Substitutions in an antibody Fv modelled against YdaS

The starting design is an antibody Fv that lies against helices of YdaS, the antitoxin of the YdaST toxin-antitoxin system from Commensalibacter, mainly through its light chain. All structures here are models, and each gain, loss or tie in binding is computed, not measured.

Target: MIEKFILLCSLYCEYKKISASTLSNRVLNNGSTLKKIIAGDSSMTYRKLQEAIKWLSDHWPEDQQWPDYIERPKERVEG

Starting design: VH: QVQLVQSGAEVKKPGASVKVSCKAFGYTFTNYYIHWVRQAPGQGLEWVGWINPNSGETNYAQKFQGRVTMTRDTSISTAYMELSRLRSDDTAVYYCARSSKYISAFAIWGQGTMVTVSS VL: DIQMTQSPSSVSASVGDRVTIACRASESIGPRLNWYQQRPGKAPQLLIYAAVFLQSGVPSRFSGSGSGTDFTLTINSLQPEDFATYYCQQFESEYLTFGGGTKLEIK

Modelled complex:
């Protein structure tokens, strides 16, 4: 799952023309966290990872296709 | 200080074998893949294969299938590449390089080992 | 196998110039592309991973762009230490491949 998240982040940064630190701030609330995760120097809980991928899905550019090799998260309804 | 330190230069005759070592320092050896990449004099980079030091699993470029064997000794954090039935066009610098299990990007490289194959 | 074609094969430029190097994959690789710099007599060094991410310790004048089949490496305000050979490398396939290299020379 982390590999898929890294690939989504790369596509998002390319499509939006933003830096890794900018995306890291938006998704992970810290500009350096994404770089550390990619390097293997930091980890994420499964819940945080799912939330980050959900954020990318919700904010994905409308004119760009979500990668067909990555399952796009569906809205989870919890009472 | 993460680093990879390789064995010294080798001179071989055609038909012989060579075994190059790559010792890892400063990190948990079994958590990362070791790749081997070679470069003939004046030429570009050519991927040879990888080994997962944790499992011993390997993957070799089709060109080297049947001639290359990659192994490791986890007790001394060392990976090995052995190339058999050497030919003159195997003359190259052989590098080991580390990648994460997430993406195959080589952030850490050994210093290279020159292997010269001549009659 | 996925073939990686770099262009140009060599380029002459001056200190302070902006240089762009291209890499094209024979099939779509998504963002699965890395860039390396190799100075003469040295091991390659990772510059950019996953098309757009700058490796730690690499100067910000380097940037990567692209996805799919067409990728670029850009060097803003070329410095003397940037005269080297540059390689792209894909990791979509289980068999990794490098581009043929682009040699950046002093004009």
């Amino acid at each position: 799952m982390i590999e898929k998240f890294i690939l989504l982040c790369s596509l998002y940064c390319e499509y939006k023309k933003i830096s890794a630190s900018t995306l890291s701030n938006r998704v992970l609330n810290n500009g350096s966290t994404l770089k550390k995760i990619i390097a293997g120097d930091s980890s994420m809980t499964y819940r945080k990872l799912q939330e980050a991928i959900k954020w990318l899905s919700d904010h994905w550019p409308e004119d760009q296709q979500w990668p067909d090799y990555i399952e796009r998260p569906k809205e989870r309804v919890e009472g | 200080q993460v680093q990879l330190v390789q064995s010294g230069a080798e001179v071989k005759k055609p038909g012989a074998s060579v075994k190059v070592s790559c010792k890892a320092f400063g990190y948990t050896f079994t958590n990362y893949y070791i790749h081997w990449v070679r470069q003939a004099p004046g030429q570009g980079l050519e991927w040879v294969g990888w080994i997962n030091p944790n499992s011993g699993e390997t993957n070799y470029a089709q060109k080297f299938q049947g001639r290359v064997t990659m192994t490791r000794d986890t007790s001394i954090s060392t990976a090995y590449m052995e190339l058999s039935r050497l030919r003159s066009d195997d003359t190259a610098v052989y590098y080991c390089a580390r990648s994460s299990k997430y993406i195959s990007a080589f952030a850490i490289w050994g210093q290279g080992t020159m292997v010269t194959v001549s009659s | 196998d996925i073939q990686m074609t770099q262009s140009p094969s060599s380029v002459s430029a001056s200190v302070g110039d902006r240089v762009t190097i291209a890499c094209r994959a024979s099939e779509s690789i998504g963002p699965r592309l890395n860039w390396y710099q190799q100075r003469p007599g040295k091991a390659p060094q990772l510059l950019i991973y996953a098309a757009v991410f700058l490796q730690s310790g690499v100067p910000s004048r380097f940037s990567g762009s692209g996805s799919g089949t067409d990728f670029t490496l850009t060097i803003n305000s070329l410095q003397p230490e940037d005269f080297a050979t540059y390689y792209c490398q894909q990791f979509e396939s289980e068999y990794l491949t490098f581009g043929g290299g682009t040699k950046l020379e002093i004009k």

Numbering runs sequentially along each chain. In CDR-L1, light-chain P31 rests on target L7, S10 and L11, and light-chain R32 also leans on L7. In CDR-L2, light-chain A50 makes a backbone hydrogen bond to target S10, light-chain V52 sits against the same serine, and light-chain F53 covers target C9, S10, A20 and I38. From the framework, light-chain Y49 meets target I38, while light-chain S65 and the G66 backbone hydrogen-bond to target E14. In CDR-H3, heavy-chain Y102 lies across target I2 and I6. Each mutant is compared with its parent, the best design so far.

Light-chain P31V leaves predicted affinity about the same. Valine, another compact nonpolar residue, covers target L7, S10 and L11 just as proline does. Neighbouring light-chain R32 gains a salt bridge to target E3 without a net benefit, and the parent stays.

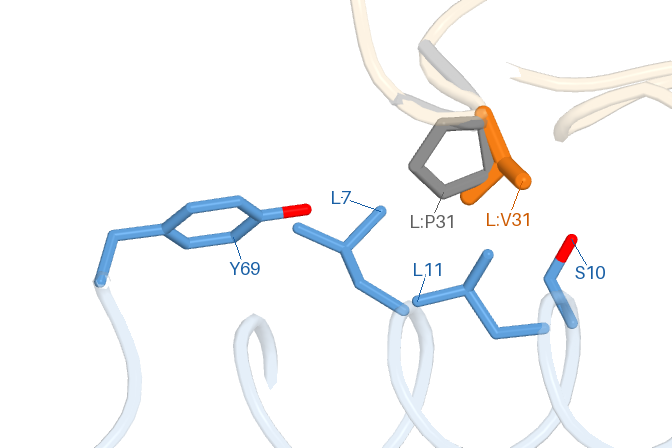
Light-chain P31V beside target L7, S10, L11 and Y69, with the old side chain gray, the new one orange and target residues blue. Each close-up shows one of several predicted models, with close polar atoms joined by dashes; the discussion ignores those that don't recur across predictions.

Light-chain R32W is predicted to bind far worse. The arginine lies against target L7, whereas with tryptophan the Fv cannot be placed reliably, so there are no new contacts to read. A rigid indole may not fit where a flexible, charged side chain does. Arginine stays.

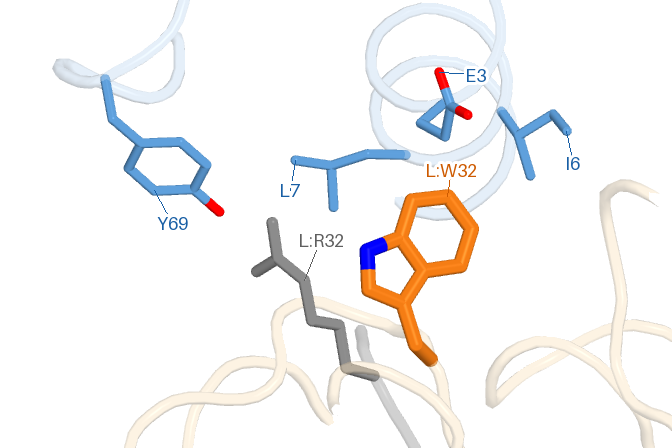
Light-chain R32W with target E3, I6, L7 and Y69.

With light-chain A51M, the modelled interface improves. Alanine only grazes target S10, but methionine reaches out from CDR-L2 to lie along target E14, plausibly against the aliphatic part of the glutamate. The light-chain G66 backbone loses its hydrogen bond to E14, and heavy-chain Y32 gains one to the backbone of target A39. This mutant becomes the parent.

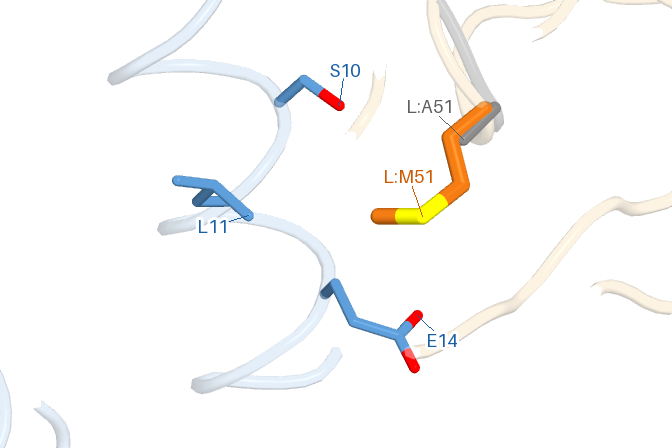
Light-chain A51M with target S10, L11 and E14.

Heavy-chain S104T gives higher predicted affinity and is carried forward. Neither side chain makes lasting contact with the target, so the effect is probably indirect, perhaps a beta-branched residue steadying CDR-H3. In that loop, heavy-chain K101 now meets target G40 and heavy-chain Y102 reaches target I37, although the hydrogen bond from heavy-chain Y32 goes.

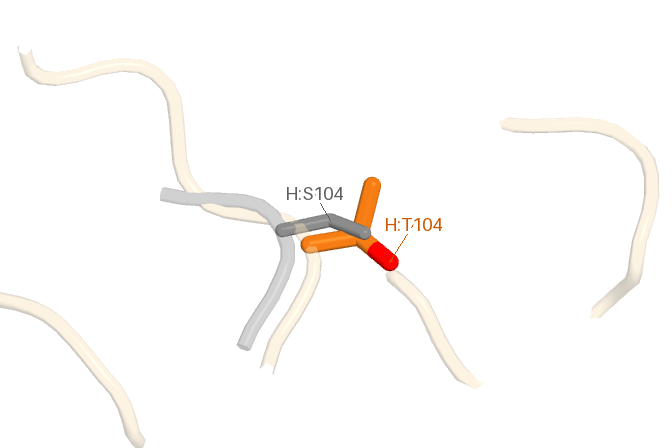
Heavy-chain S104T, with no target residue near enough to be drawn.

Light-chain V52I makes little difference to predicted binding. The longer side chain keeps target S10 and adds C13, and light-chain G66 recovers its bond to target E14, but heavy-chain K101 leaves target G40. These shifts may offset one another, and the parent keeps valine.

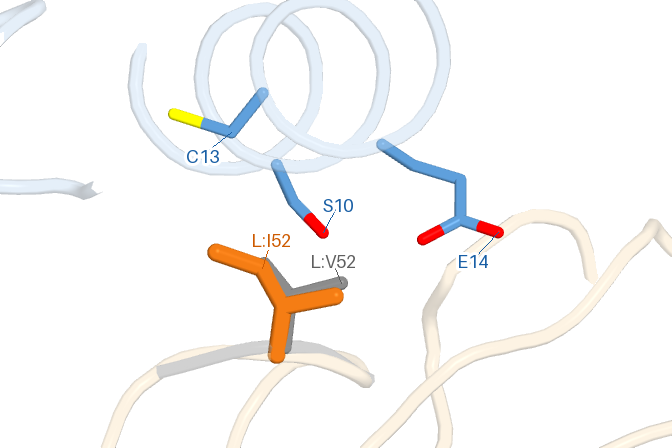
Light-chain V52I with target S10, C13 and E14.

Heavy-chain S100Y + heavy-chain T104S + light-chain M51A is predicted to bind about as well as the parent, which stays. Both earlier gains are reversed: light-chain position 51 withdraws from target E14, and CDR-H3 gives up target G40 and I37. However, heavy-chain Y100 reaches target I38 and A39, where serine had no steady partner. Heavy-chain Y102 also meets target E3, and the backbones of light-chain L54 and G66 bond to target K35 and E14, respectively. Since this is simply the starting design with a new tyrosine, that residue appears to compensate for the reversions.

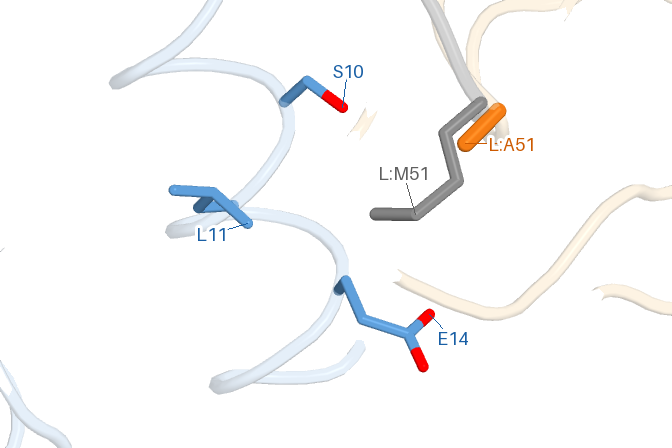
Light-chain M51A with target S10, L11 and E14.

Heavy-chain I103M + light-chain P31M + light-chain R32M is a much poorer predicted binder and is dropped. In the parent, heavy-chain I103 skims target E3 and I6, light-chain P31 covers target L7, S10 and L11, and light-chain R32 both touches L7 and forms a salt bridge with target E3. The mutant yields no trustworthy arrangement of the complex. Losing the arginine is a reasonable suspect, given the tryptophan result, but the three substitutions cannot be separated.

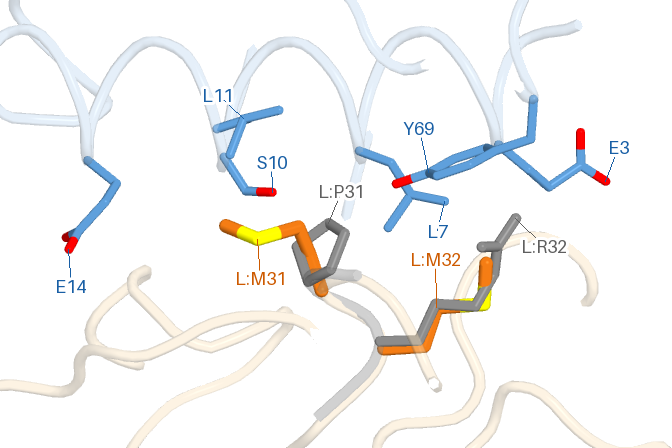
Light-chain P31M + R32M with target E3, L7, S10, L11, E14 and Y69.

With light-chain M51L, predicted affinity holds level. Leucine lies against target E14 as methionine does, suggesting that nonpolar reach is what counts here. Light-chain V52 and G66 pick up E14 too, and light-chain S65 bonds to target K17, while light-chain P31 loses target S10 and CDR-H3 loses target G40 and I37. Methionine is retained.

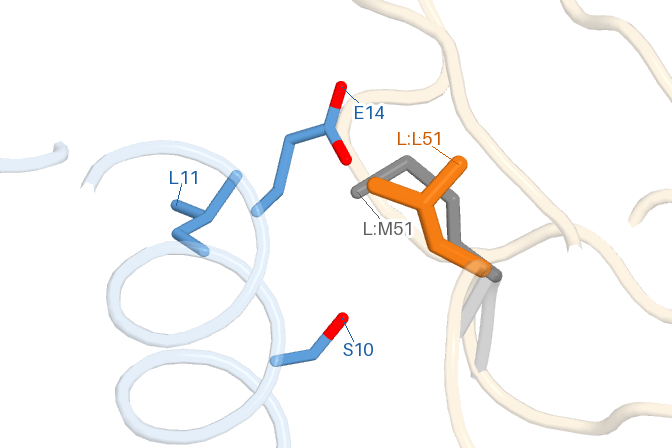
Light-chain M51L with target S10, L11 and E14.

Light-chain Y49W is predicted to impair binding severely. The larger framework ring keeps target I38 and adds I6, but heavy-chain Y102 trades target I6 and I37 for E3, and heavy-chain K101 loses target G40. Tryptophan seems to crowd CDR-H3 off its hydrophobic patch, and the parent keeps tyrosine.

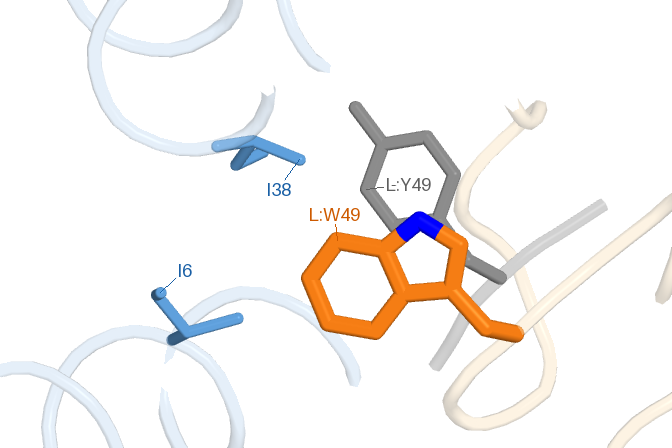
Light-chain Y49W with target I6 and I38.

Heavy-chain I34M + heavy-chain S100M + light-chain L54I is a better predicted binder and becomes the parent. Light-chain I54 makes a backbone hydrogen bond to target K35 that the parent's leucine lacks, so any role for its side chain is presumably in positioning the loop. Heavy-chain M100 just brushes target I38, where serine had no stable contact, and heavy-chain position 34 in CDR-H1 stays out of the interface. Heavy-chain Y102 lets go of target I37. No single substitution can take the credit.

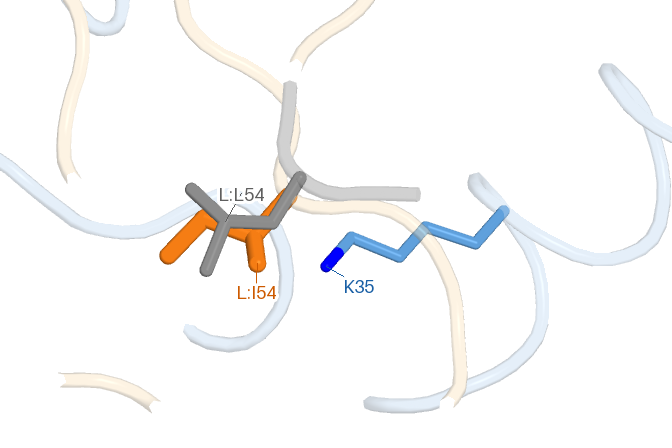
Light-chain L54I with target K35.

With heavy-chain S99N + K101R + Y102G, the modelled interface deteriorates sharply, and the parent stands. Position 99 has no steady contact either way. Arginine exchanges the lysine's contact with target G40 for glancing approaches to target I6, I37, I38, S42 and S43, and glycine scarcely reaches target I2 and E3, where tyrosine covered I2 and I6. Heavy-chain M100 settles on target I38, but heavy-chain I103 and light-chain F53 come off it, and the bond to target K35 goes. Any of the substitutions could contribute.

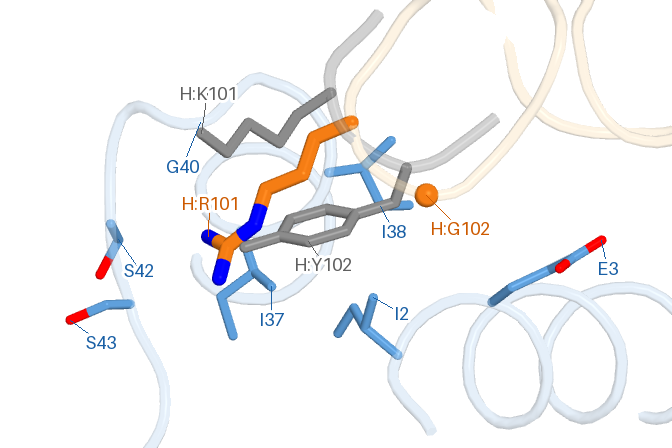
Heavy-chain K101R + Y102G with target I2, E3, I37, I38, G40, S42 and S43.

Heavy-chain Y102G alone gives far lower predicted affinity and is not kept. The ring's contacts with target I2 and I6 vanish, leaving a faint touch on E3, and light-chain I54 loses its bond to target K35. This substitution is thus sufficient for a large loss, probably by uncovering nonpolar surface and loosening the loop.

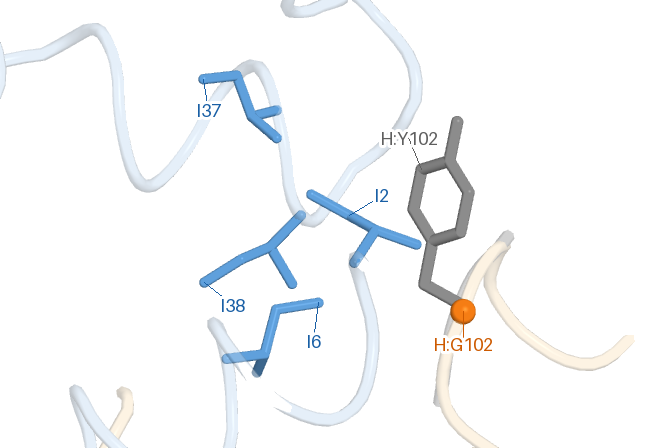
Heavy-chain Y102G with target I2, I6, I37 and I38.

Heavy-chain Y102P is also predicted to bind far worse, so tyrosine remains. Proline still contacts target I2 and I6, so the local contacts do not explain the drop. Its small ring may bury less surface, or its constrained backbone may reshape CDR-H3. Elsewhere, heavy-chain M100 gains target I38, while the links to target G40 and K35 are lost.

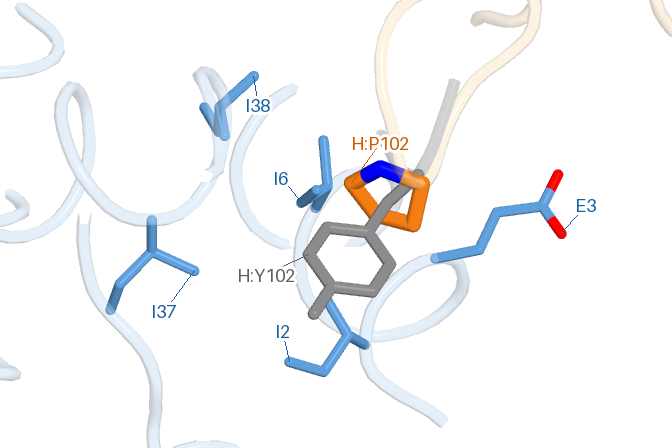
Heavy-chain Y102P with target I2, E3, I6, I37 and I38.

Heavy-chain A107D leaves predicted binding essentially unchanged and is not adopted. Neither residue engages the target from this part of CDR-H3, which is probably why a charge is tolerated. Heavy-chain M100 moves onto target I38 as heavy-chain K101 slips from target G40.

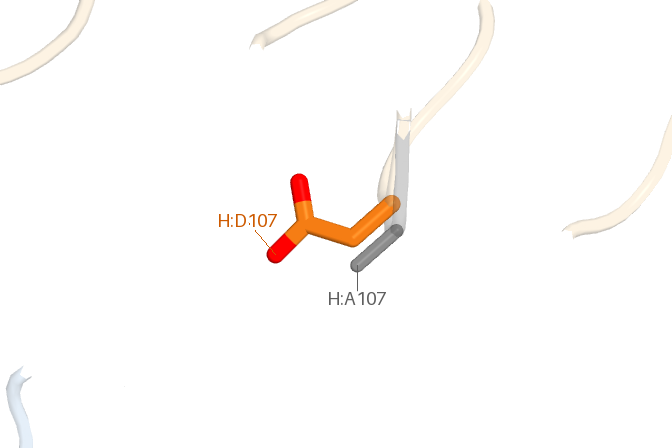
Heavy-chain A107D, with no target residue close enough to show.

Heavy-chain Y102G + light-chain V52I + light-chain I54L is a far poorer predicted binder and is discarded. Glycine again abandons target I2 and I6. Light-chain I52 adds target C13 to S10, but light-chain L54 lacks the bond to target K35, and heavy-chain K101 and I103 lose target G40 and I38, respectively. The glycine is the likely main cause, given its effect alone, and the light-chain substitutions do not rescue it.

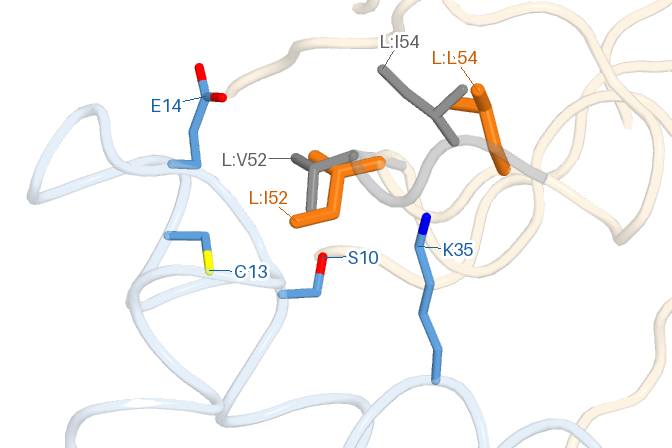
Light-chain V52I + I54L with target S10, C13, E14 and K35.

The best design overall carries heavy-chain I34M + S100M + S104T and light-chain A51M + L54I. It is predicted to bind far better than the starting design, and its interface is modelled with confidence.

Final design: VH: QVQLVQSGAEVKKPGASVKVSCKAFGYTFTNYYMHWVRQAPGQGLEWVGWINPNSGETNYAQKFQGRVTMTRDTSISTAYMELSRLRSDDTAVYYCARSMKYITAFAIWGQGTMVTVSS VL: DIQMTQSPSSVSASVGDRVTIACRASESIGPRLNWYQQRPGKAPQLLIYAMVFIQSGVPSRFSGSGSGTDFTLTINSLQPEDFATYYCQQFESEYLTFGGGTKLEIK

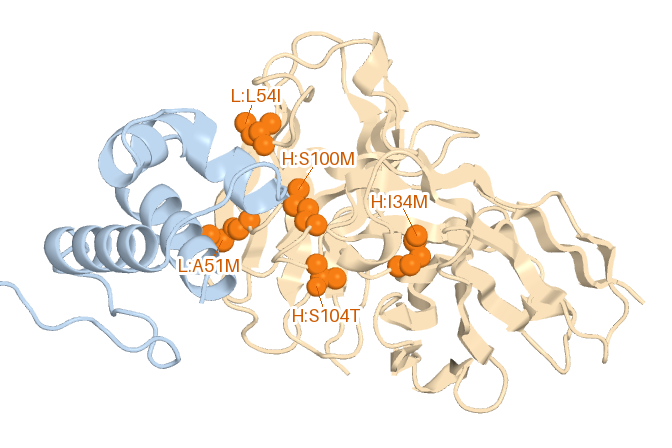
The whole final complex, with the target pale blue, the binder pale orange and side chains that differ from the start as orange spheres.

The predictions favor a binder that covers the nonpolar helical surface around target I2, I6, L7 and I38 while supplying polar partners nearby. That means tyrosine at heavy-chain 102 over target I2 and I6, and arginine at light-chain 32, whose aliphatic stem and positive tip suit target L7 and E3. Heavy-chain I103 and the light-chain rings Y49 and F53 surround target I38, compact nonpolar residues serve at light-chain 31 and 52, and hydrogen bonds from light-chain A50, I54 and S65 reach target S10, K35 and E14, respectively. The models also prefer methionine or leucine at light-chain 51 against target E14, and threonine at heavy-chain 104 behind the contact surface. Heavy-chain M34 and M100 and light-chain I54 are supported only as a set. What they disfavor is glycine or proline at heavy-chain 102 and tryptophan at light-chain 32 or 49: added bulk seems to pay only where it reaches new surface without displacing the residues that carry the interface.